Side chains at the interface between a minibinder and a CYTH domain-containing protein

The surface this binder covers is greasy in some places and charged in others. A group of strands presents aromatic and aliphatic side chains, a helix runs along one edge, and acidic and basic residues sit among them. It belongs to a CYTH domain-containing protein from a Planctomycetota bacterium, and the binder is a 78-residue minibinder. No laboratory measurement is involved: the structures are modelled, and each effect is called from a structure prediction model's score for the interface.

Target sequence: MEATTSHIEAEIKFQAPGPQALAQMPEILHDLKLAVHDSGHRILVDCYFDTADQAIRQSGWALRFRSGESSDGSMVRTLKALVPADHRGISKREEQEEIVPAPDSEWEGKALLETFKVFQDRWWWRASNDRLEVEASYDFVQWRKADAEREVTLCDDDFAIEIELKSGESSDLAAIATSFAAHTSWQPALWSKFSRGLEL

Starting binder sequence: MSEEERLILLSTLMDILYKAYNNGYSEEEIEKIFEIVMKMLEIMYEEGIITKEELERRKRFAKSIYEYYKESQKRKNQ

In silico complex, binder last:
Amino acid sequence: MEATTSHIEAEIKFQAPGPQALAQMPEILHDLKLAVHDSGHRILVDCYFDTADQAIRQSGWALRFRSGESSDGSMVRTLKALVPADHRGISKREEQEEIVPAPDSEWEGKALLETFKVFQDRWWWRASNDRLEVEASYDFVQWRKADAEREVTLCDDDFAIEIELKSGESSDLAAIATSFAAHTSWQPALWSKFSRGLEL
Amino acid sequence: MSEEERLILLSTLMDILYKAYNNGYSEEEIEKIFEIVMKMLEIMYEEGIITKEELERRKRFAKSIYEYYKESQKRKNQ
Repeated sequence: MEATTSHIEAEIKFQAPGPQALAQMPEILHDLKLAVHDSGHRILVDCYFDTADQAIRQSGWALRFRSGESSDGSMVRTLKALVPADHRGISKREEQEEIVPAPDSEWEGKALLETFKVFQDRWWWRASNDRLEVEASYDFVQWRKADAEREVTLCDDDFAIEIELKSGESSDLAAIATSFAAHTSWQPALWSKFSRGLEL
Repeated sequence: MSEEERLILLSTLMDILYKAYNNGYSEEEIEKIFEIVMKMLEIMYEEGIITKEELERRKRFAKSIYEYYKESQKRKNQ
């Protein structure tokens, strides 16, 4: 049994203007004096769950089961605090994570129902300067729901940039947010993947 | 084909084009790769693997990367 971990996720989110932003990312990171030392591409499938009466959301949390982070087919169960980002797109949210073989069937005696899926085509870079280390990502994001015939139907899509603090201080991350905004003129994301999924 | 397998195939096609661009392949090589990606997407649609909506989304994605490459080459050649 994998141990449950709890941590604070500090990140910045921007609205990417379109697919060409993926090609721009290495140059942007270089211009911001963030030295890239690793990079890759992964596919993430996030399945969000709640009870029929939305008990988890009403308690201030989002529950998801993510696949695509490990090669052995295991999933990561994530309980993420619903804390809004600030005006710069910066958020700090508690996350509780556990590696599981499959989604839970119940929450406190109530059936868990899948509400929507988020498919993410993610390109990522690990980058640092003398003050912090981040993981930047470009996400092609697709919100999907199953119809009555169990066909997964695309409901919405968008593009996002995330910059997650891996080590260092939140104040240094905020400085990166300011520089990124000034350099690109791209807008802080006013949405979360969870909040967009609730509107489907 | 499962939903996840379909996503993996689509994502891989996008990544192949991005990596060709990012790794400095020649203009001729990138054009050939772009044509192969576009043809593969059409085949997936013709075989019923993806919907028309998914085809159009992925074609726009691929075209945006390819056109950005062409514009960046023009800037470097001036």

In the starting model, the binder touches the target with its first and third helices. On helix 1, L7, I8 and S11 lie near the target's I43, while M14, D15 and Y18 gather around its W123. On helix 3, F61 sits among the target's P19, L22, W123, Y138, F140 and F159, R57 pairs with D157, and I65 and Y68 reach the target's edge helix. This design is the first baseline. Each variant is built on the current baseline, and replaces it only if it is predicted to do better. Try to answer each question before reading on.

Start near the beginning of helix 1, where the binder's E3 rests against the target's F119 and V152. What's E3D likely to do to binding?

Prediction: likely diminish it, so the baseline stays. D3 still touches V152 but no longer F119, and the binder's D15 also loses its contact with W123. Aspartate carries the same charge on a shorter side chain, so reduced reach is a plausible reason.

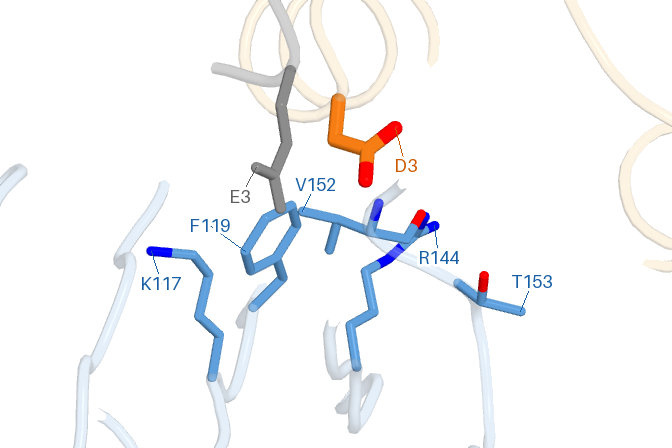
E3D on the binder, with the old side chain in gray, the new one in orange and target residues including F119, R144 and V152 in blue. Only one of the repeated predictions is pictured each time, with dashes for its possible hydrogen bonds; the discussion ignores those that don't recur across predictions.

Next come three mutations together: D15Y and N22S on helix 1, and R57F on helix 3. After D15Y, N22S and R57F, how well does this binder bind?

Prediction: probably much less well than before, and the baseline is kept. D15 had touched the target's H41 and W123 and hydrogen-bonded to W123; Y15 keeps only H41. N22 had a marginal contact with P26, and S22 has none. R57 had a salt bridge with D157, while F57 turns to F140 and F159. Losing that charge pairing may matter, but the three effects can't be separated.

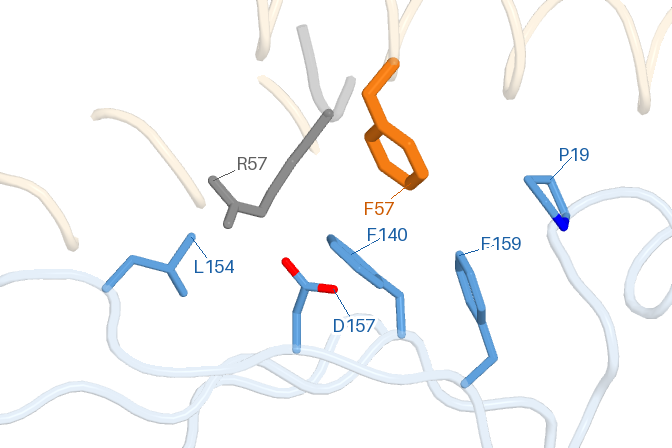
R57F on the binder, near the target's F140, L154, D157 and F159.

Back on helix 1, the binder's L7 touches the target's I43 and F119. Does the L7F variant show enhanced affinity over the running best?

Prediction: yes, enhanced, and F7 joins the baseline. The phenylalanine keeps both contacts and adds Q120, D121 and Q142. A larger, nonpolar aromatic ring probably covers more of this patch than leucine can.

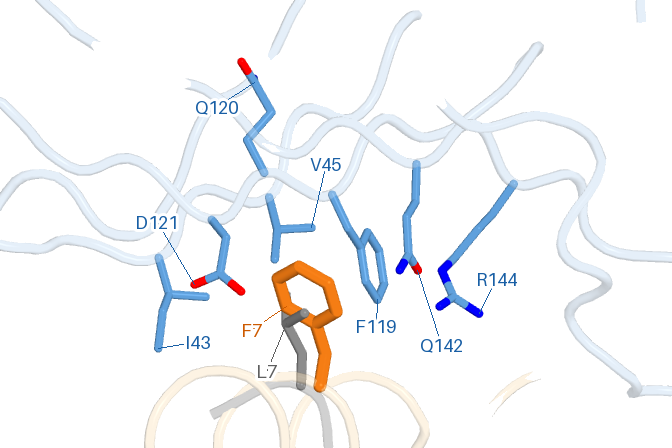
L7F on the binder, with the target's I43, F119, Q120, D121 and Q142.

The same position can carry a ring with a hydroxyl group. Does the F7Y variant hold on to the target more tightly?

Prediction: seemingly not; its grip loosens, and F7 remains. Y7 touches the same five target residues and even gains hydrogen bonds to D121, including one to its backbone. The likely inference is that placing a polar hydroxyl in this mostly greasy spot costs more than those bonds return.

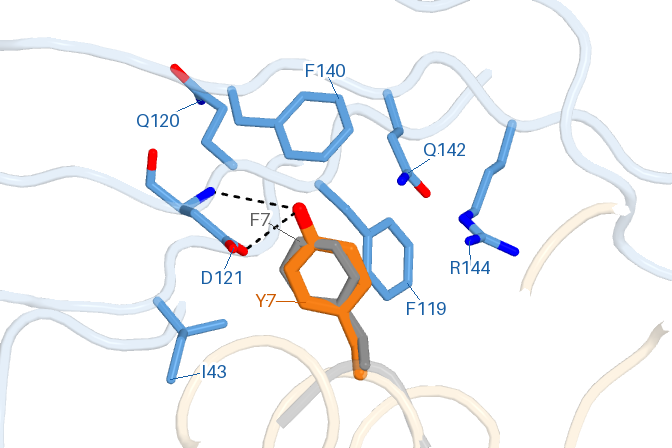
F7Y on the binder, with the target's I43, F119, Q120, D121 and Q142.

Two mutations now arrive together: I36E on helix 2, which faces away from the target, and I65L on helix 3, where I65 touches the target's L22. Do I36E and I65L strengthen how the binder holds onto the target?

Prediction: yes, they strengthen binding, and both are carried forward. Position 36 has no steady contact before or after, and L65 meets L22 just as I65 did. The contacts therefore don't explain the gain, and neither mutation can be given the credit.

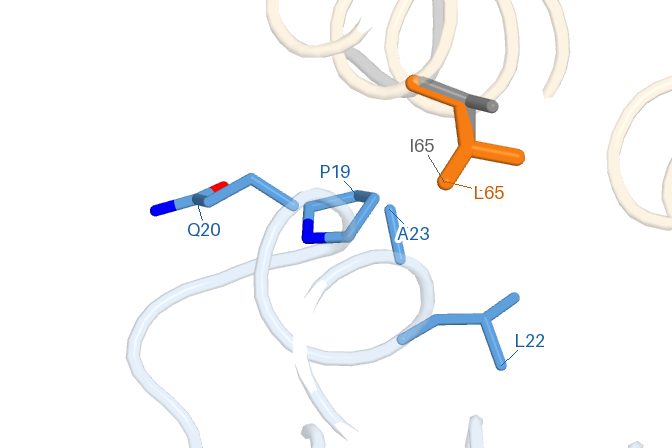
I65L on the binder, beside the target's P19, Q20, L22 and A23.

Three more mutations come as a set: S11A on helix 1, with R58K and F61Y on helix 3. What are S11A, R58K and F61Y likely to do to binding?

Prediction: likely diminish it by a wide margin, so the baseline stands. S11 loses its hydrogen bond to the target's D121, though A11 still touches I43 and D121. R58 gives up a salt bridge with D121, and K58 has only a marginal contact with F140. Y61 gains a hydrogen bond to Y138 but loses L22 and W123. Weaker polar links to D121 may contribute, though the set doesn't show which change matters most.

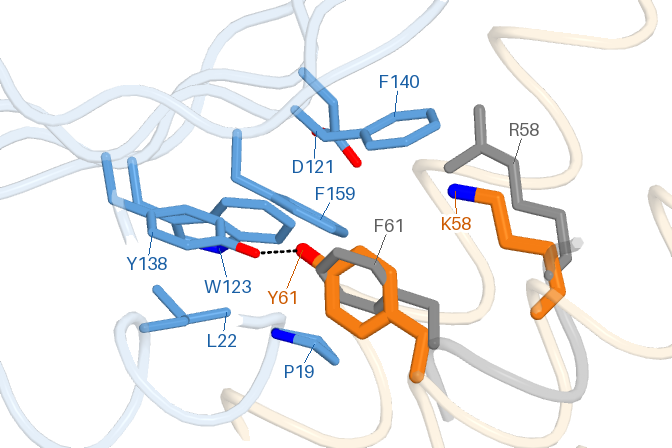
F61Y and R58K on the binder, with the target's D121, W123, Y138 and F140.

Now three aromatic residues shrink at once: F7V and Y18V on helix 1, and F61I on helix 3. After F7V, Y18V and F61I, how well does this binder bind?

Prediction: probably far less well than before, and all three aromatics are kept. V7 touches only F119, V18 keeps W123 but loses L22, and I61 holds only P19 and F140. Smaller side chains probably leave much of the target's greasy surface uncovered, although the loss can't be divided among them.

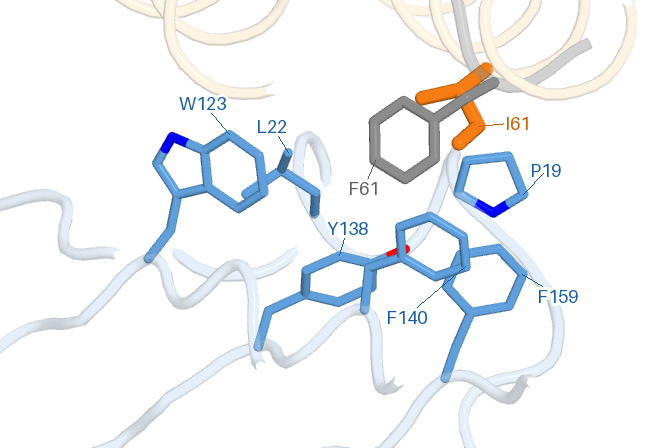
F61I on the binder, with the target's P19, L22, W123, Y138, F140 and F159.

In the current baseline, the binder's E3 and E54 both form salt bridges with the target's R144, and E3 also touches F119. Does the variant with E3R and E54A show enhanced affinity over the running best?

Prediction: no, strongly diminished, and both glutamates stay. The model doesn't settle the binder in a confident position, so there are no new contacts to interpret. R3 would bring a positive charge toward the positive R144 while A54 removes a negative one, which offers a likely reason for the pair's failure in the model.

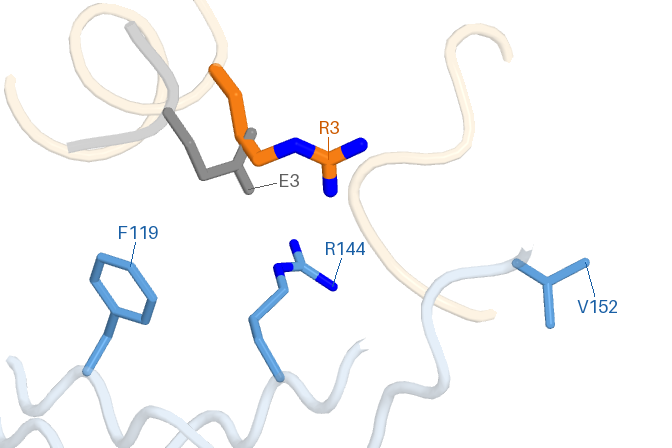
E3R on the binder, near the target's F119, R144 and V152.

On helix 3, the binder's L65 rests on the target's L22. Does the L65E variant hold on to the target more tightly?

Prediction: seemingly not; its grip loosens, and L65 stays. E65 loses L22, touches Q20 instead, and its side chain hydrogen-bonds to the backbone of Q20 and A23. Those new bonds apparently don't repay the cost of putting a charge where a greasy contact had been.

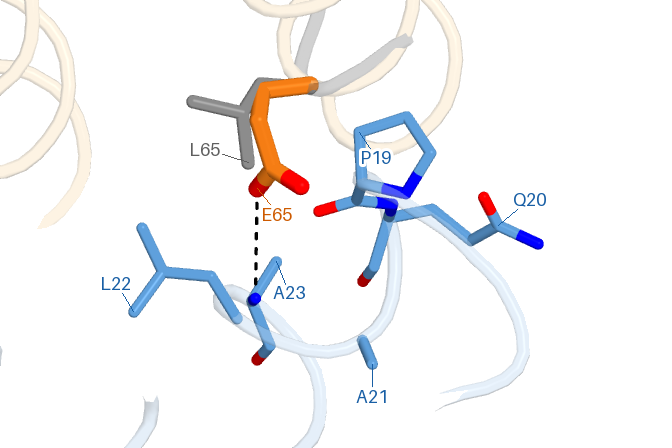
L65E on the binder, with the target's Q20, L22 and A23.

Another set of three follows: T12N on helix 1, with S64L and Y68G on helix 3. Do T12N, S64L and Y68G strengthen how the binder holds onto the target?

Prediction: yes, they strengthen binding, and all three enter the baseline. N12 makes only marginal contact with H41 and I43. L64 still touches P19 but loses S64's hydrogen bond to Q20. Y68 had touched Q20, A23 and Q24, and G68 only grazes the first two. L65 now reaches A23, yet E54 loses its salt bridge with R144. With so many contacts lost, the model's contacts don't account for the gain, and no single mutation earns it.

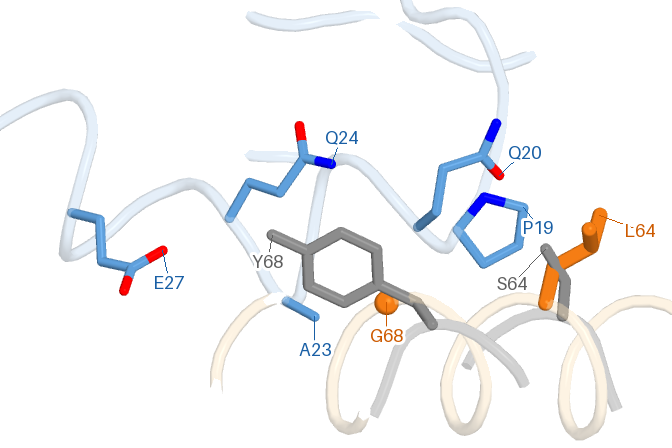
Y68G and S64L on the binder, with the target's P19, Q20, A23 and Q24.

Helix 1 is next, with S11G and M14I. S11 touches the target's I43 and hydrogen-bonds to D121, and M14 lies on W123. What are S11G and M14I likely to do to binding?

Prediction: likely nothing, so the baseline is unchanged. G11 has only faint contacts, while I14 stays on W123, as one nonpolar side chain replacing another might. D15 loses W123 and its hydrogen bond to H41, but R58 gains a salt bridge with D121, which may offset some of the loss.

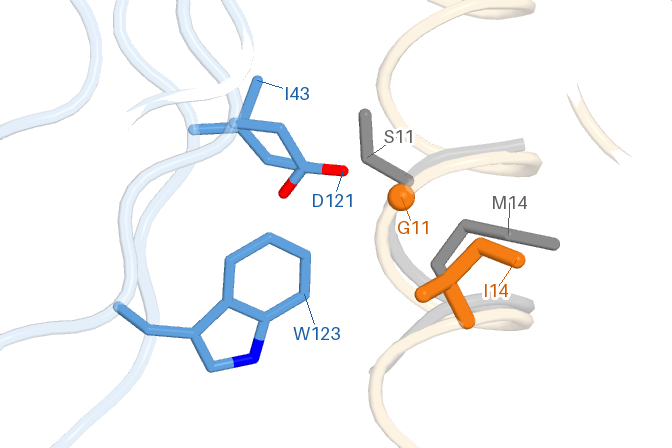
S11G and M14I on the binder, with the target's I43, D121 and W123.

Consider I30V on helix 2, away from the target, together with R57K on helix 3. After I30V and R57K, how well does this binder bind?

Prediction: probably about as well as before, and the baseline is retained. Position 30 has no steady contact either way. K57 keeps R57's salt bridge with the target's D157 and its contact with L154, losing only F140. Keeping the positive charge is probably why little changes.

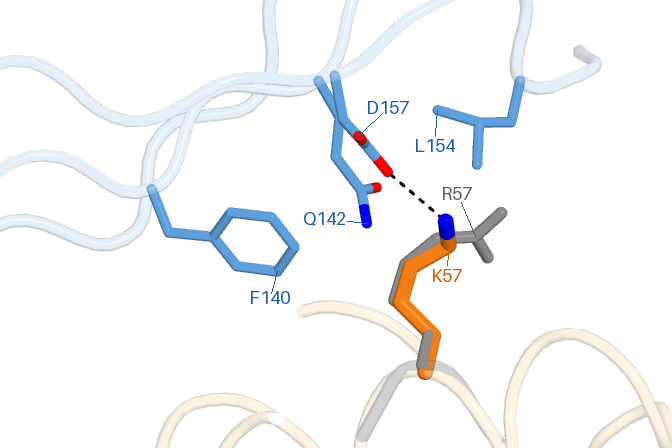
R57K on the binder, with the target's F140, L154 and D157.

Near the end of helix 3, the binder's K76 has no steady contact. Does the K76R variant show enhanced affinity over the running best?

Prediction: no, comparable, and K76 is kept. R76 has only a marginal contact with the target's E27. One positive residue replaces another at the rim, so a small effect is unsurprising.

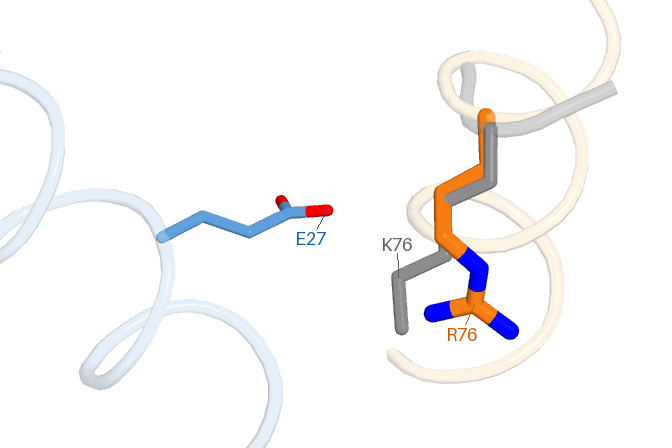
K76R on the binder, near the target's E27.

Return to position 68, where the baseline now has a glycine just grazing the target's Q20 and A23. Does the G68L variant hold on to the target more tightly?

Prediction: seemingly not; its grip loosens greatly, and G68 stays. L68 makes fuller contact with Q20 and A23, but L65 loses both L22 and A23, and S72 loses its hydrogen bond to E27. The added bulk may disturb these neighbors, so more contact at one position doesn't mean a better interface overall.

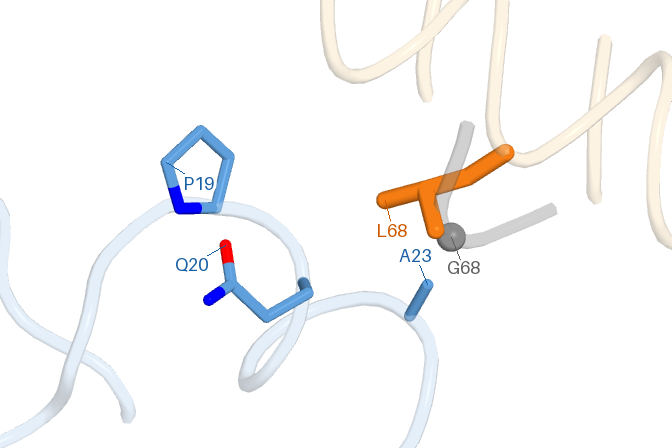
G68L on the binder, with the target's P19, Q20 and A23.

Three mutations now fall along helix 1: F7A, S11N and M14R. In the baseline, F7 covers I43, F119, Q120, D121 and Q142, S11 bonds to D121, and M14 rests on W123. Do F7A, S11N and M14R strengthen how the binder holds onto the target?

Prediction: no, binding gets much weaker, and the baseline holds. The model finds no position for the binder that it trusts, so new contacts can't be read. Alanine removes the large ring at position 7, a likely contributor, but the three mutations aren't tested apart.

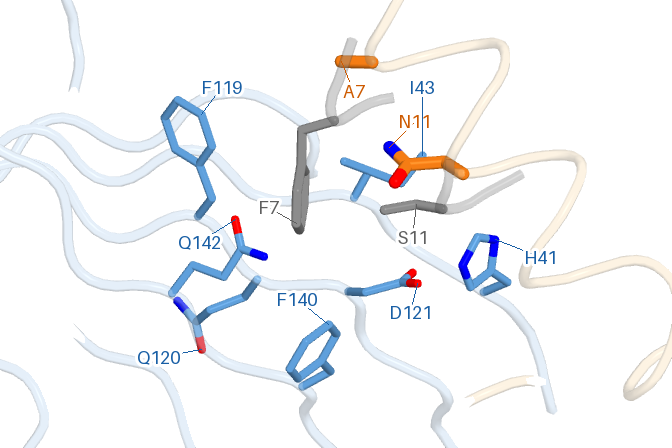
F7A and S11N on the binder, laid onto the earlier design's pose, with the target's I43, F119 and D121.

Position 7 comes up again, this time with F7I alongside D15S. What are F7I and D15S likely to do to binding?

Prediction: likely diminish it severely, so neither is adopted. I7 keeps F119 and meets R144, but loses I43, Q120, D121 and Q142. S15 keeps its contact and hydrogen bond with H41 but loses both with W123. New salt bridges from E54 to R144 and from R58 to D121 don't rescue the prediction. The smaller, non-aromatic side chain at 7 is a plausible factor, shared with the change at 15.

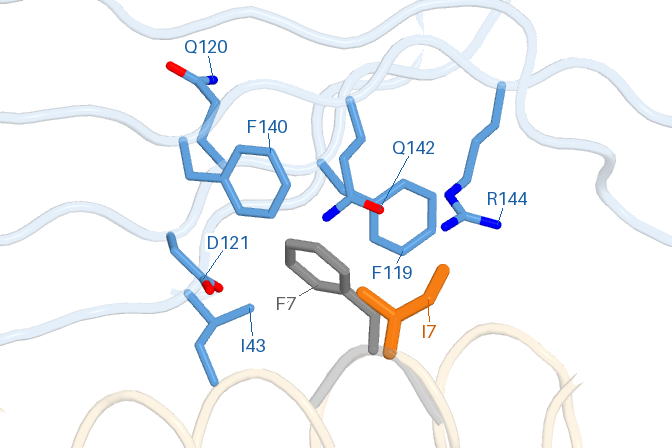
F7I on the binder, with the target's I43, F119, Q120, D121, Q142 and R144.

Finally, look again at L65, which now touches the target's L22 and A23. After L65H, how well does this binder bind?

Prediction: probably about as well as before, so L65 remains in the baseline. H65 keeps both contacts. Y18 gains W125 and F61 gains L22 and Y138, while D15 loses W123. Histidine's ring can still lie against greasy neighbors, which may explain why it is tolerated.

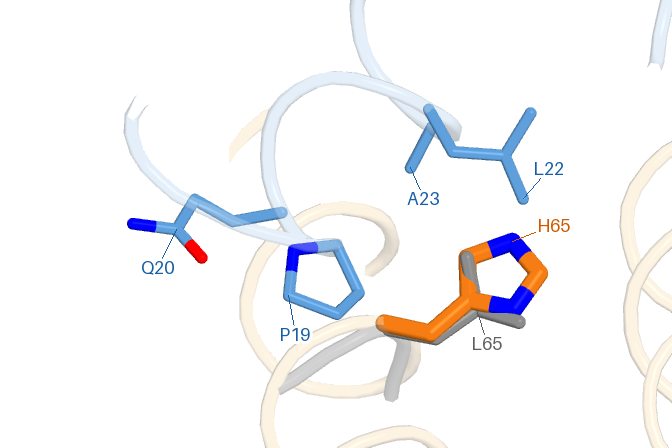
L65H on the binder, with the target's P19, Q20, L22 and A23.

The best design is therefore the baseline that came out of T12N, S64L and Y68G. It differs from the start by L7F, T12N, I36E, S64L, I65L and Y68G, and is predicted to bind far better than the start.

Final binder sequence: MSEEERFILLSNLMDILYKAYNNGYSEEEIEKIFEEVMKMLEIMYEEGIITKEELERRKRFAKLLYEGYKESQKRKNQ

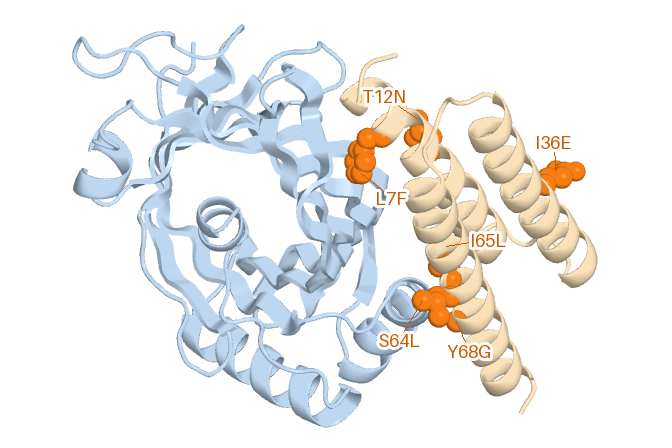
The whole final complex, with the target in pale blue, the binder in pale orange and the side chains that differ from the start as orange spheres.

What does this target want from a binder? The predictions favor a large, nonpolar aromatic at position 7, against I43 and F119. Phenylalanine is preferred there over leucine and tyrosine in direct comparisons, and the variants with valine, alanine or isoleucine all do badly, though always with other mutations present. They also favor keeping Y18 and F61 beside the target's greasy residues, with the same caution, since their replacements were never tested alone.

Charge should match its surroundings. Glutamate at position 3 suits the neighborhood of R144 better than the shorter aspartate, and arginine there, combined with the loss of E54, fares very poorly. Position 57 favors a positive charge facing D157: lysine is tolerated, while phenylalanine appears only in a failing set. D15, which meets H41 and W123, is best kept, because both sets that replace it are predicted to be much weaker.

Position 65 accepts leucine or histidine against L22 and A23, but not glutamate. Position 68 favors glycine over leucine, and the small residue first arrived in a helpful set whose credit is shared. Leucine at 64, beside P19, belongs to that same set. Position 14 seems to accept methionine or isoleucine on W123, while S11 may be less critical than its hydrogen bond suggests, since glycine there, paired with M14I, changes little. At the rim, swapping K76 for arginine does little.

The main things to avoid, as far as these predictions go, are shrinking the aromatics, placing a charge on a greasy contact, reversing charge near R144, and judging a mutation only by the contacts it adds.